The starting design was a 79-residue minibinder, modelled with its strands joining a β-sheet in the target, an Alteromonadales protein containing the subunit B domain of a class III extradiol ring-cleavage dioxygenase.

Target: MINQQNKPNKPRVLFLSHGGGPMPLLGDEGHKEMVACLKQITTHITKPSAIIIISAHWEESIATITSGESPSLIYDYYGFPKASYDLKYPCQGKPLLANQIHNLLEKSGIPSAVDAIRGFDHGLFVPLTIMYPDADIPCVQLSLMNNLNAAEHIKMGQALQELDRGLAFRRPLQMAGHAHSRAGGAFYYRRCRGL

Starting binder: MRVFEFRSLEEFAAADSDILYIFAVDEPAEDFEELAEAFFGPDYPVMAIGVSPDDDDTEEEIIEAARRFARELRRARRR

Backbone model:
């Protein structure tokens, strides 16, 4: 086992707003810039060996991880064109990664479960169809806990630090500033760019 | 819709993790700074892509754009 301890770890994290359900995949004018940016981002990084998706559309009472080997898709939207219900993204799950996450959470005293039946929702397949259209990277989804307790989510993130070191904590929010003028800042992250 | 970069692309590209983490945001993010800190702590290098206003947008236009995105996200959650 190769020891990677003490290596500064810079987790590769992408926050994205995927807009109105499947619209980015249907050629919607309002999403063209997002689509172009997602395509460009992948040219700057090495293809990952796995992707973990935390979707705002999945909350459970305890942290839950998809563990199916070939999950189906959940078209978790309605009222869109019929073609949006025929979208395919046949990437595989990664049961070994799901079990690693489960074991790390349990070892840290965080109740968790795996779900071998739940498929992937559009928080996964919409952006990934743009970024990795070959669907050749195994994925898992990890739920939020519906108590939305910050301290428990911090424990979850700390427990996950053992995965290839991708969750090592830094203080990047210090660079984002603590601007009070925009209060949530998430849609308007002025302290990072909008100046 | 505009792309908004939360951190520099250079920091994102320089990360040496073999796993890519994606947060697919449902809300215009009043709550997601806390969630990001919970998962990654205050020192995480994050790339964010989402709606940003044009340089000329008024504060009212920014608020209305955020409401539009929240409405779109809620519509995507209904089945």
């Amino acid at each position: 086992m190769i020891n990677q301890q003490n290596k500064p770890n810079k987790p590769r994290v992408l926050f994205l707003s995927h807009g109105g359900g499947p619209m980015p995949l249907l050629g919607d004018e309002g999403h063209k810039e997002m689509v172009a940016c997602l395509k460009q981002i992948t040219t700057h990084i090495t293809k990952p060996s796995a992707i973990i998706i935390i979707s705002a559309h999945w909350e459970e009472s305890i942290a839950t991880i998809t563990s199916g080997e070939s999950p189906s898709l959940i078209y978790d939207y309605y009222g869109f064109p019929k073609a949006s219900y025929d979208l395919k993204y046949p990437c595989q799950g990664k049961p070994l990664l799901a079990n690693q996450i489960h074991n790390l959470l349990e070892k840290s005293g965080i109740p968790s479960a795996v779900d071998a039946i739940r498929g992937f929702d559009h928080g996964l397949f919409v952006p990934l169809t743009i970024m990795y259209p070959d669907a050749d990277i195994p994925c898992v989804q990890l739920s939020l806990m519906n108590n939305l307790n910050a301290a428990e989510h911090i424990k979850m993130g700390q427990a996950l630090q053992e995965l290839d070191r991708g969750l090592a904590f830094r203080r990047p929010l210090q660079m984002a500033g603590h601007a009070h003028s925009r209060a949530g800042g998430a849609f308007y992250y002025r302290r990072c760019r909008g100046l | 819709m505009r792309v908004f970069e939360f951190r520099s692309l250079e920091e994102f590209a320089a990360a040496d993790s073999d796993i890519l983490y994606i947060f697919a945001v449902d809300e215009p993010a009043e709550d997601f700074e806390e969630l990001a800190e919970a998962f990654f702590g205050p020192d995480y290098p994050v790339m964010a892509i989402g709606v940003s206003p044009d340089d000329d947008d008024t504060e009212e236009e920014i608020i209305e754009a955020a409401r539009r995105f929240a409405r779109e996200l809620r519509r995507a959650r209904r089945r």

The binder's second strand, Ile19 to Val25, made backbone hydrogen bonds to two target segments, Arg12 to Leu16 and Ala50 to Ala56. Its third strand paired with the target between Val13 and Ser17, and its first two helices laid hydrophobic side chains around this shared sheet. All structures and outcomes here were computed by structure prediction, with nothing measured in a lab. Each step was compared with the template, meaning the best design up to that point.

Step 1, F23T+V25T, ranked worse. Both positions lay in the binder's second strand and hydrogen-bonded to the target's backbone, and Phe23 also covered target Val13, Phe15 and Ile54. The variant could not be placed reliably. Threonine suits a strand, but it is polar and much smaller than phenylalanine, so lost hydrophobic packing is a plausible cause, though the two changes cannot be separated.

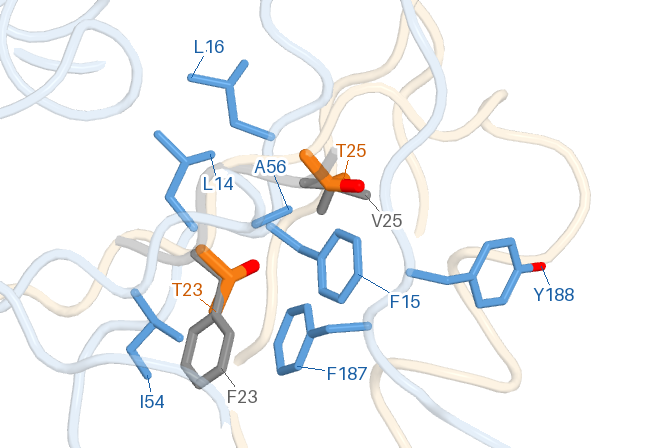
F23T+V25T near target Leu14, Phe15, Leu16 and Ile54, with old side chains in gray, new ones in orange and target residues in blue. Each close-up shows one of several predicted models, with close polar atoms joined by dashes; the text counts only contacts that most of the models share.

Step 2, S17L, was predicted to bind more weakly. Ser17, in the loop before the binder's second strand, had rested on target Pro11 and hydrogen-bonded to Asp164. With leucine there was no dependable docking. Leucine has no hydroxyl to offer the carboxylate and needs more room, which suggests that this spot suits a small polar residue.

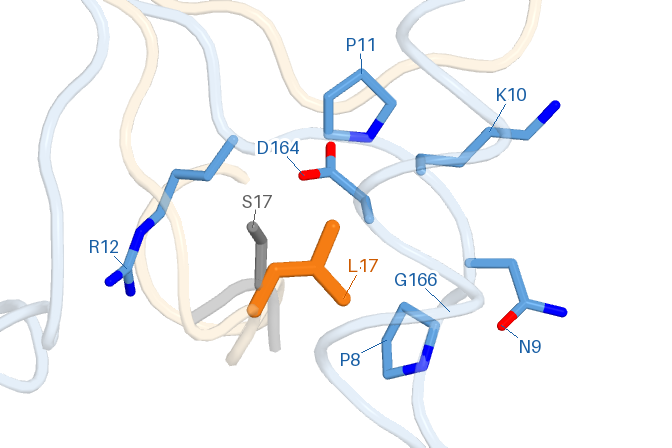
S17L with target Pro11, Arg12 and Asp164.

Step 3, R2K+E30K+L35Q, left predicted binding essentially unchanged, and the template was kept. Binder Arg2 had only grazed target Glu33, and neither new lysine found a lasting partner. In the binder's second helix, Leu35 had leaned on target His153, whereas Gln35 packed against His180 and hydrogen-bonded to it. The binder also shifted, bringing its Val25 against target Ser17. The new contacts may simply have offset the lost one.

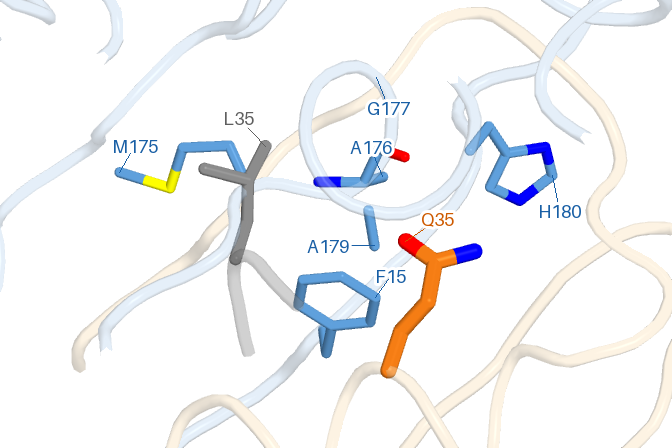
L35Q with target Phe15, Ala179 and His180, the old binder laid onto the new pose.

With step 4, I19N+F39M, the modelled interface deteriorated. Ile19 had anchored the start of the binder's second strand against target Ile52 and Leu163, while Phe39, in the second helix, had met target Leu144, His153 and Met156. No trustworthy pose remained. Asparagine puts an amide among aliphatic side chains, and methionine trades a rigid ring for a flexible chain, so either could have been responsible.

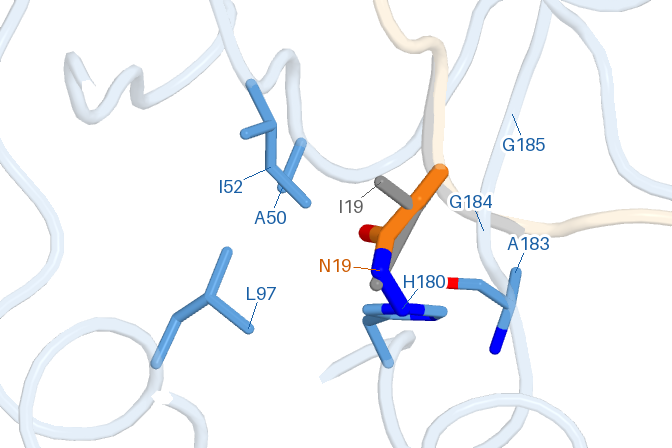
I19N with target Ala50 and Ile52.

Step 5, P42E+R79S, ranked about the same and was not carried forward. The binder's loop residue Pro42 had touched target Arg170. Glutamate might seem a natural partner for that arginine, but in the shifted pose it made no stable contact. Position 79, the binder's last residue, stayed out of the interface both times. The proline's contact was apparently dispensable.

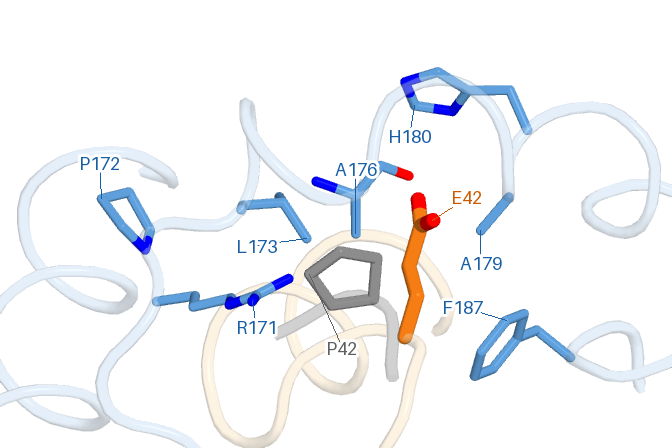
P42E with target Arg171, Pro172 and Leu173.

Step 6, F23Y, was expected to hurt. The change only added a hydroxyl to the binder ring that sat among target Val13, Phe15 and Ile54, yet the prediction no longer settled on a binding mode. A buried hydroxyl needs both space and a hydrogen-bond partner, and this hydrophobic site probably offered neither.

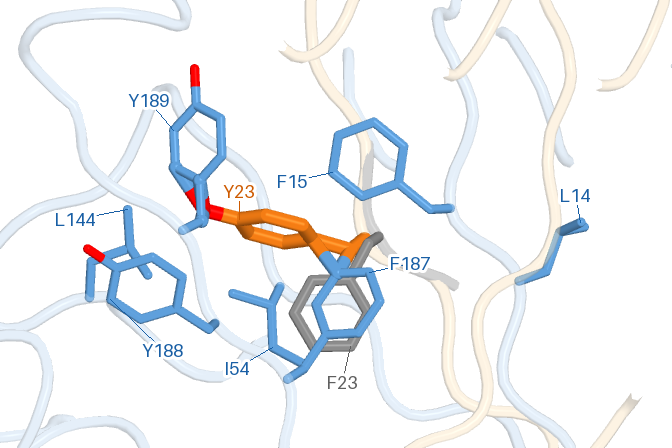
F23Y with target Leu14, Phe15, Ile54 and Leu144.

In step 7, R2K+E5K+I22N, predicted binding was reduced, and the binder's position became uncertain. Its Arg2 and Glu5 had only brushed target Glu33 and Cys192, respectively. Ile22 was far more involved, packing against target Leu16 and Ile51 while its backbone paired with Ile52 and Ile54. R2K had already appeared in a neutral combination, so I22N is the likeliest cause: asparagine is polar and a poorer strand former than isoleucine.

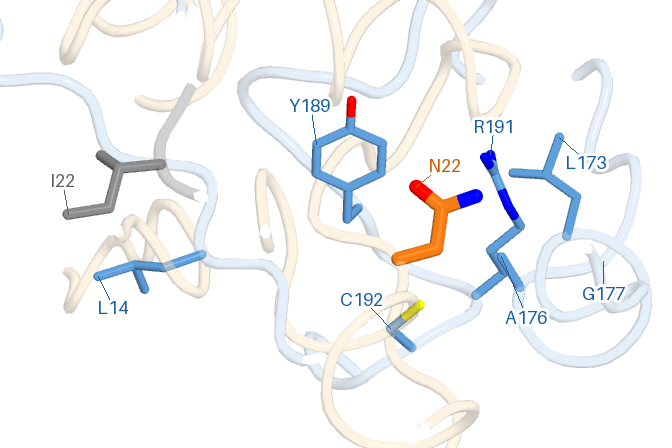
I22N with target Leu14, Ala176 and Tyr189, the variant laid onto the earlier design's pose.

Step 8, E5R+F12D+I22N, ranked worse, with no credible pose. Besides altering the peripheral Glu5 and repeating the asparagine in the strand, it removed Phe12 from the binder's first helix. That ring had lain against target Arg12, Val13, Leu14, Ile41 and Ile45. Despite the nearby arginine, the patch is mostly hydrophobic, and burying an aspartate there should be costly, although its effect was not isolated.

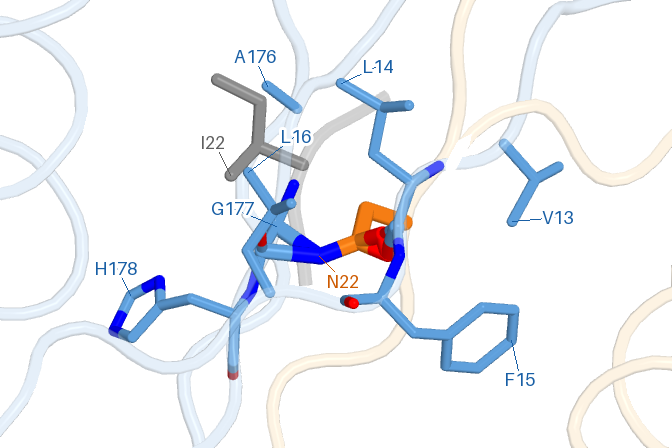
I22N with target Val13, Leu14, Phe15 and Leu16.

Step 9, L20W+I62K, was predicted to bind more weakly, and no clear complex emerged. Binder Leu20 had fitted between target Arg12, Pro48 and Ile51, with its backbone bonded to Ala50 and Ile52. Tryptophan may have been too bulky to preserve that pairing. Ile62, in the binder's third helix, had no regular target contact, but a lysine there could have disturbed the binder's own fold.

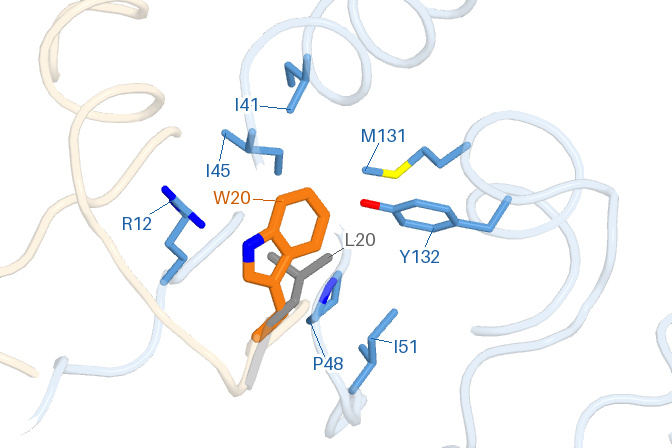
L20W with target Arg12, Ile45, Pro48 and Ile51.

After step 10, F12M+A13L+A66L, the modelled interface deteriorated and the docking was unreliable. Binder Phe12 and Ala13 had both hydrogen-bonded through their backbones to target Arg12, and Ala13 had sat against His44. Ala66, in the third helix, had scarcely reached target Phe187. All the replacements were hydrophobic, so shape may have been the problem, through the loss of the ring or crowding by either leucine.

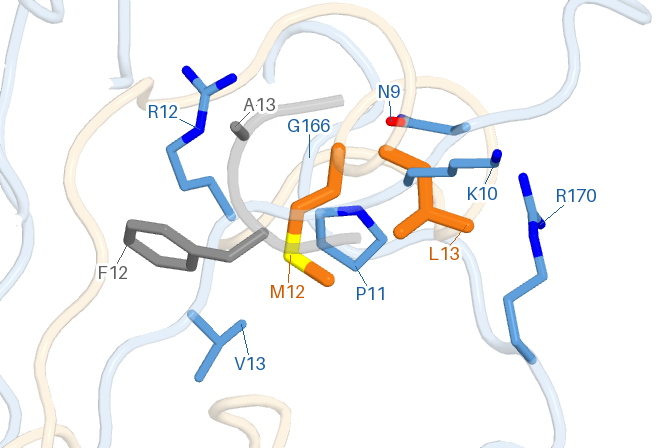
F12M+A13L with target Pro11, Arg12 and Val13, the variant laid onto the earlier design's pose.

Step 11, F6V+E37M+A48V, ranked better and became the template. Binder position 6 had no persistent target contact before or after, and Met37 lost the faint touch that Glu37 had made with target Ile154. In the binder's third strand, Val48 now packed against target Phe15, which alanine had hardly reached. Valine favors strands and adds hydrophobic surface, making A48V an attractive explanation, though it was never tried alone. The pose also moved: binder Val25 gained contacts with target Phe15 and Ser17, Asp26 hydrogen-bonded to target His122, and binder Pro45 left target Lys10.

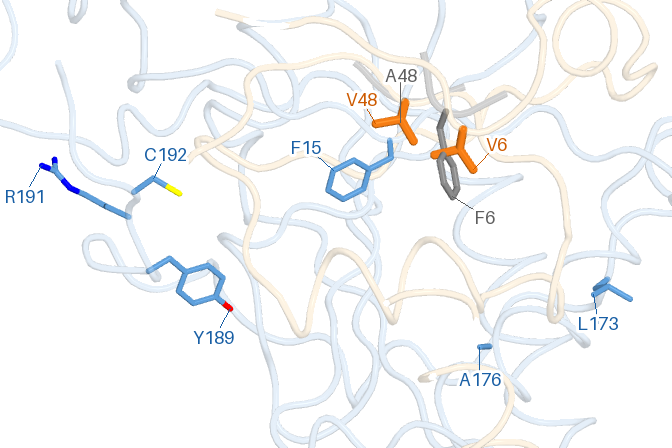
F6V+A48V with target Phe15, Leu173 and Tyr189.

Step 12, L9F+I49V, was predicted to bind more tightly, and both changes were kept. In the binder's first helix, Phe9 met the same target residues as leucine had, Ile41 and His44. In the third strand, Val49 retained the backbone bonds to target Phe15 and Ser17 and the packing on Leu14, Leu16 and Cys37, but no longer reached Leu38 or Ile41. As the pose adjusted, binder Ser17 regained target Pro11, while Met1 and Val3 lost contacts with the target helix around His31 to Met34. These contacts do not readily explain the gain.

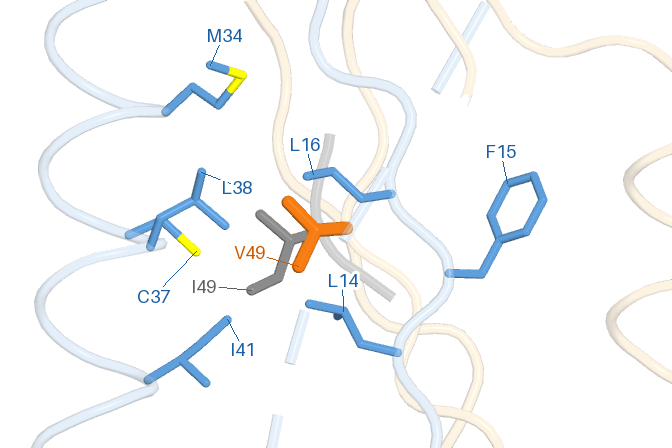
I49V with target Leu14, Leu16, Cys37, Leu38 and Ile41.

Step 13 tried F23Y on this newer template, and it ranked far worse. Binder Phe23 had still been seated among target Val13, Phe15 and Ile54, and with tyrosine the pose again became indeterminate. Seeing this single change hurt in two backgrounds strengthens the inference that the site has no place for a hydroxyl.

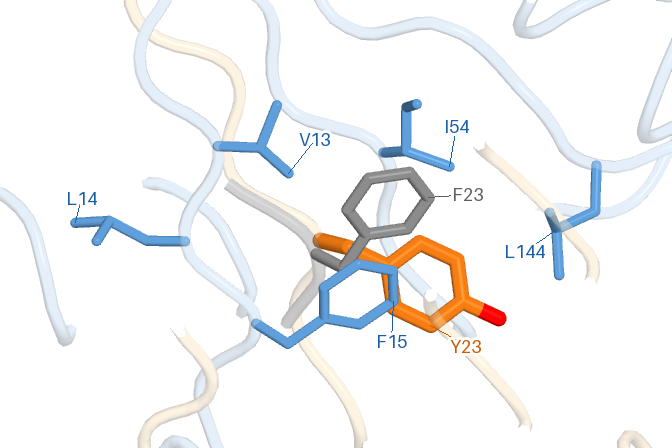
F23Y with target Val13, Phe15 and Ile54.

With step 14, G50D, predicted binding was improved, and the variant took over as the template. Gly50, in the binder's third strand, had made only glancing contact with target Ser17, whereas aspartate hydrogen-bonded to it. Next door, binder Val51 gained packing on target Met34, while Val49 lost Leu14. Because this change came alone, the gain belongs to it, probably through the new hydrogen bond and perhaps through a less flexible strand.

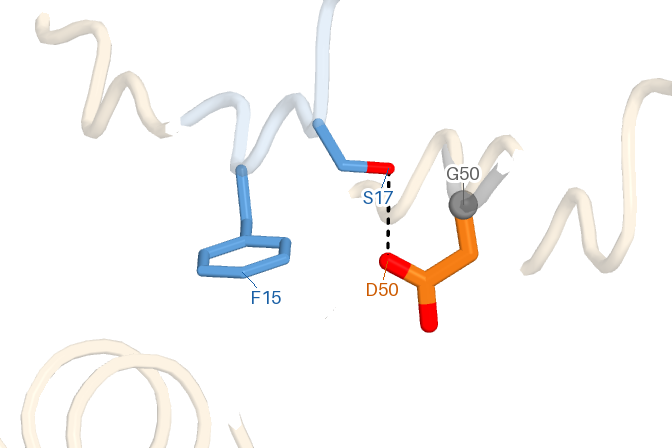
G50D with target Phe15 and Ser17.

Step 15, A15G+F39L+P45I, was predicted to bind much more weakly. Binder Phe39 had by now spanned target Ile54, His153, Met156, Gly157 and Leu160, and leucine held on to only His153 and Met156. The binder's Ala15 had packed on target Lys10 and Arg12 and made a backbone hydrogen bond to the arginine, which glycine only skimmed. In the altered pose, binder Phe12 and Ala13 also lost their bonds to Arg12, and binder Ser17 left Pro11. There were gains, with Ile45 reaching target Val13 and Phe15 and binder Asp26 bonding to target Ser17, but they evidently did not compensate.

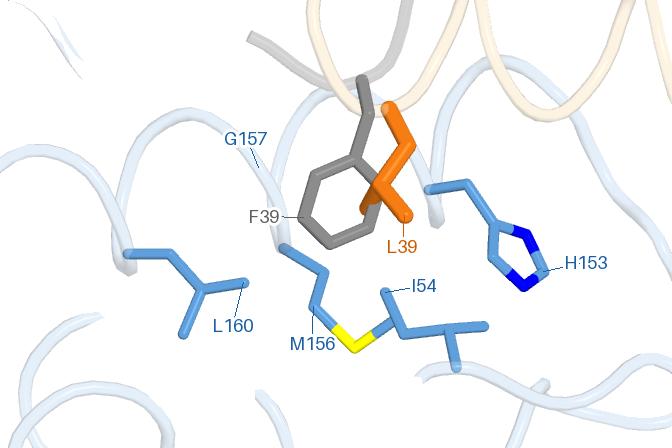
F39L with target Ile54, His153, Met156, Gly157 and Leu160.

Step 16, F39L+M47L+A66M, ranked far worse and gave no convincing pose. Beyond the loss of the Phe39 ring, it put a branched side chain in place of binder Met47, which had packed on target Leu14 and Ile41 from the third strand. It also enlarged Ala66, which now lay against target Met23 and Phe80 and may have had little room. Every variant lacking Phe39 fared worse, pointing to a need for the ring, although each carried other changes.

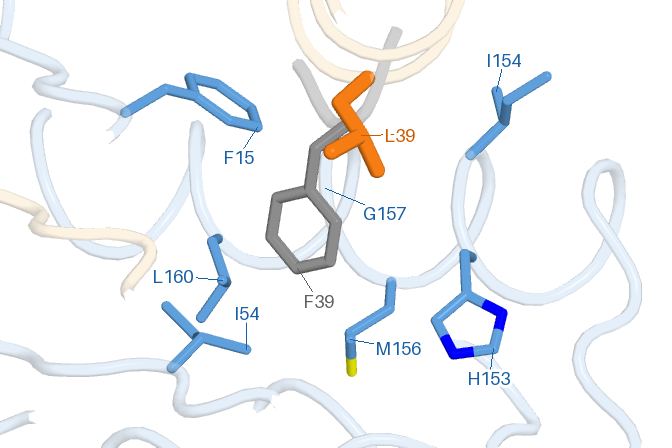
F39L with target Phe15, Ile54, His153, Met156 and Leu160.

The best design overall came from step 14 and carried F6V+L9F+E37M+A48V+I49V+G50D. It ranked far better than the start, and its interface was predicted with confidence.

Final binder: MRVFEVRSFEEFAAADSDILYIFAVDEPAEDFEELAMAFFGPDYPVMVVDVSPDDDDTEEEIIEAARRFARELRRARRR

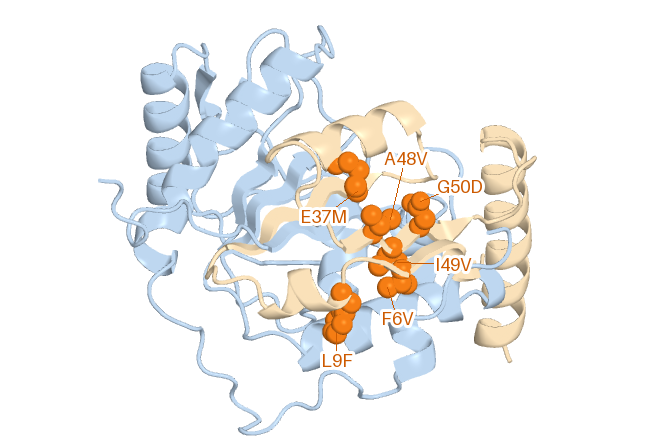
The whole final complex, with the target in pale blue, the binder in pale orange and the side chains that differ from the start as orange spheres.

For this target, the predictions favor a binder that completes the sheet, with one strand paired between target Arg12 to Leu16 and Ala50 to Ala56, and another running along Val13 to Ser17. The first of these appears to need aliphatic side chains at binder positions 19, 20 and 22, and phenylalanine at 23, against target Val13, Phe15 and Ile54. On the other, the favored design had Met47, valines at 48 and 49, and an aspartate at 50 that hydrogen-bonded to target Ser17.

Around the sheet, the models favor keeping binder Phe12 over target Leu14, Ile41 and Ile45, and binder Phe39 against the target helix from His153 to Leu160. They also favor binder Ser17 beside target Asp164, and an intact set of backbone bonds to target Arg12. The things to avoid are tyrosine at 23 and leucine at 17 and, on the weaker evidence of combined changes, polar residues in the strand's hydrophobic positions, extra bulk at 13, 20 or 66, and loss of the rings at 12 and 39.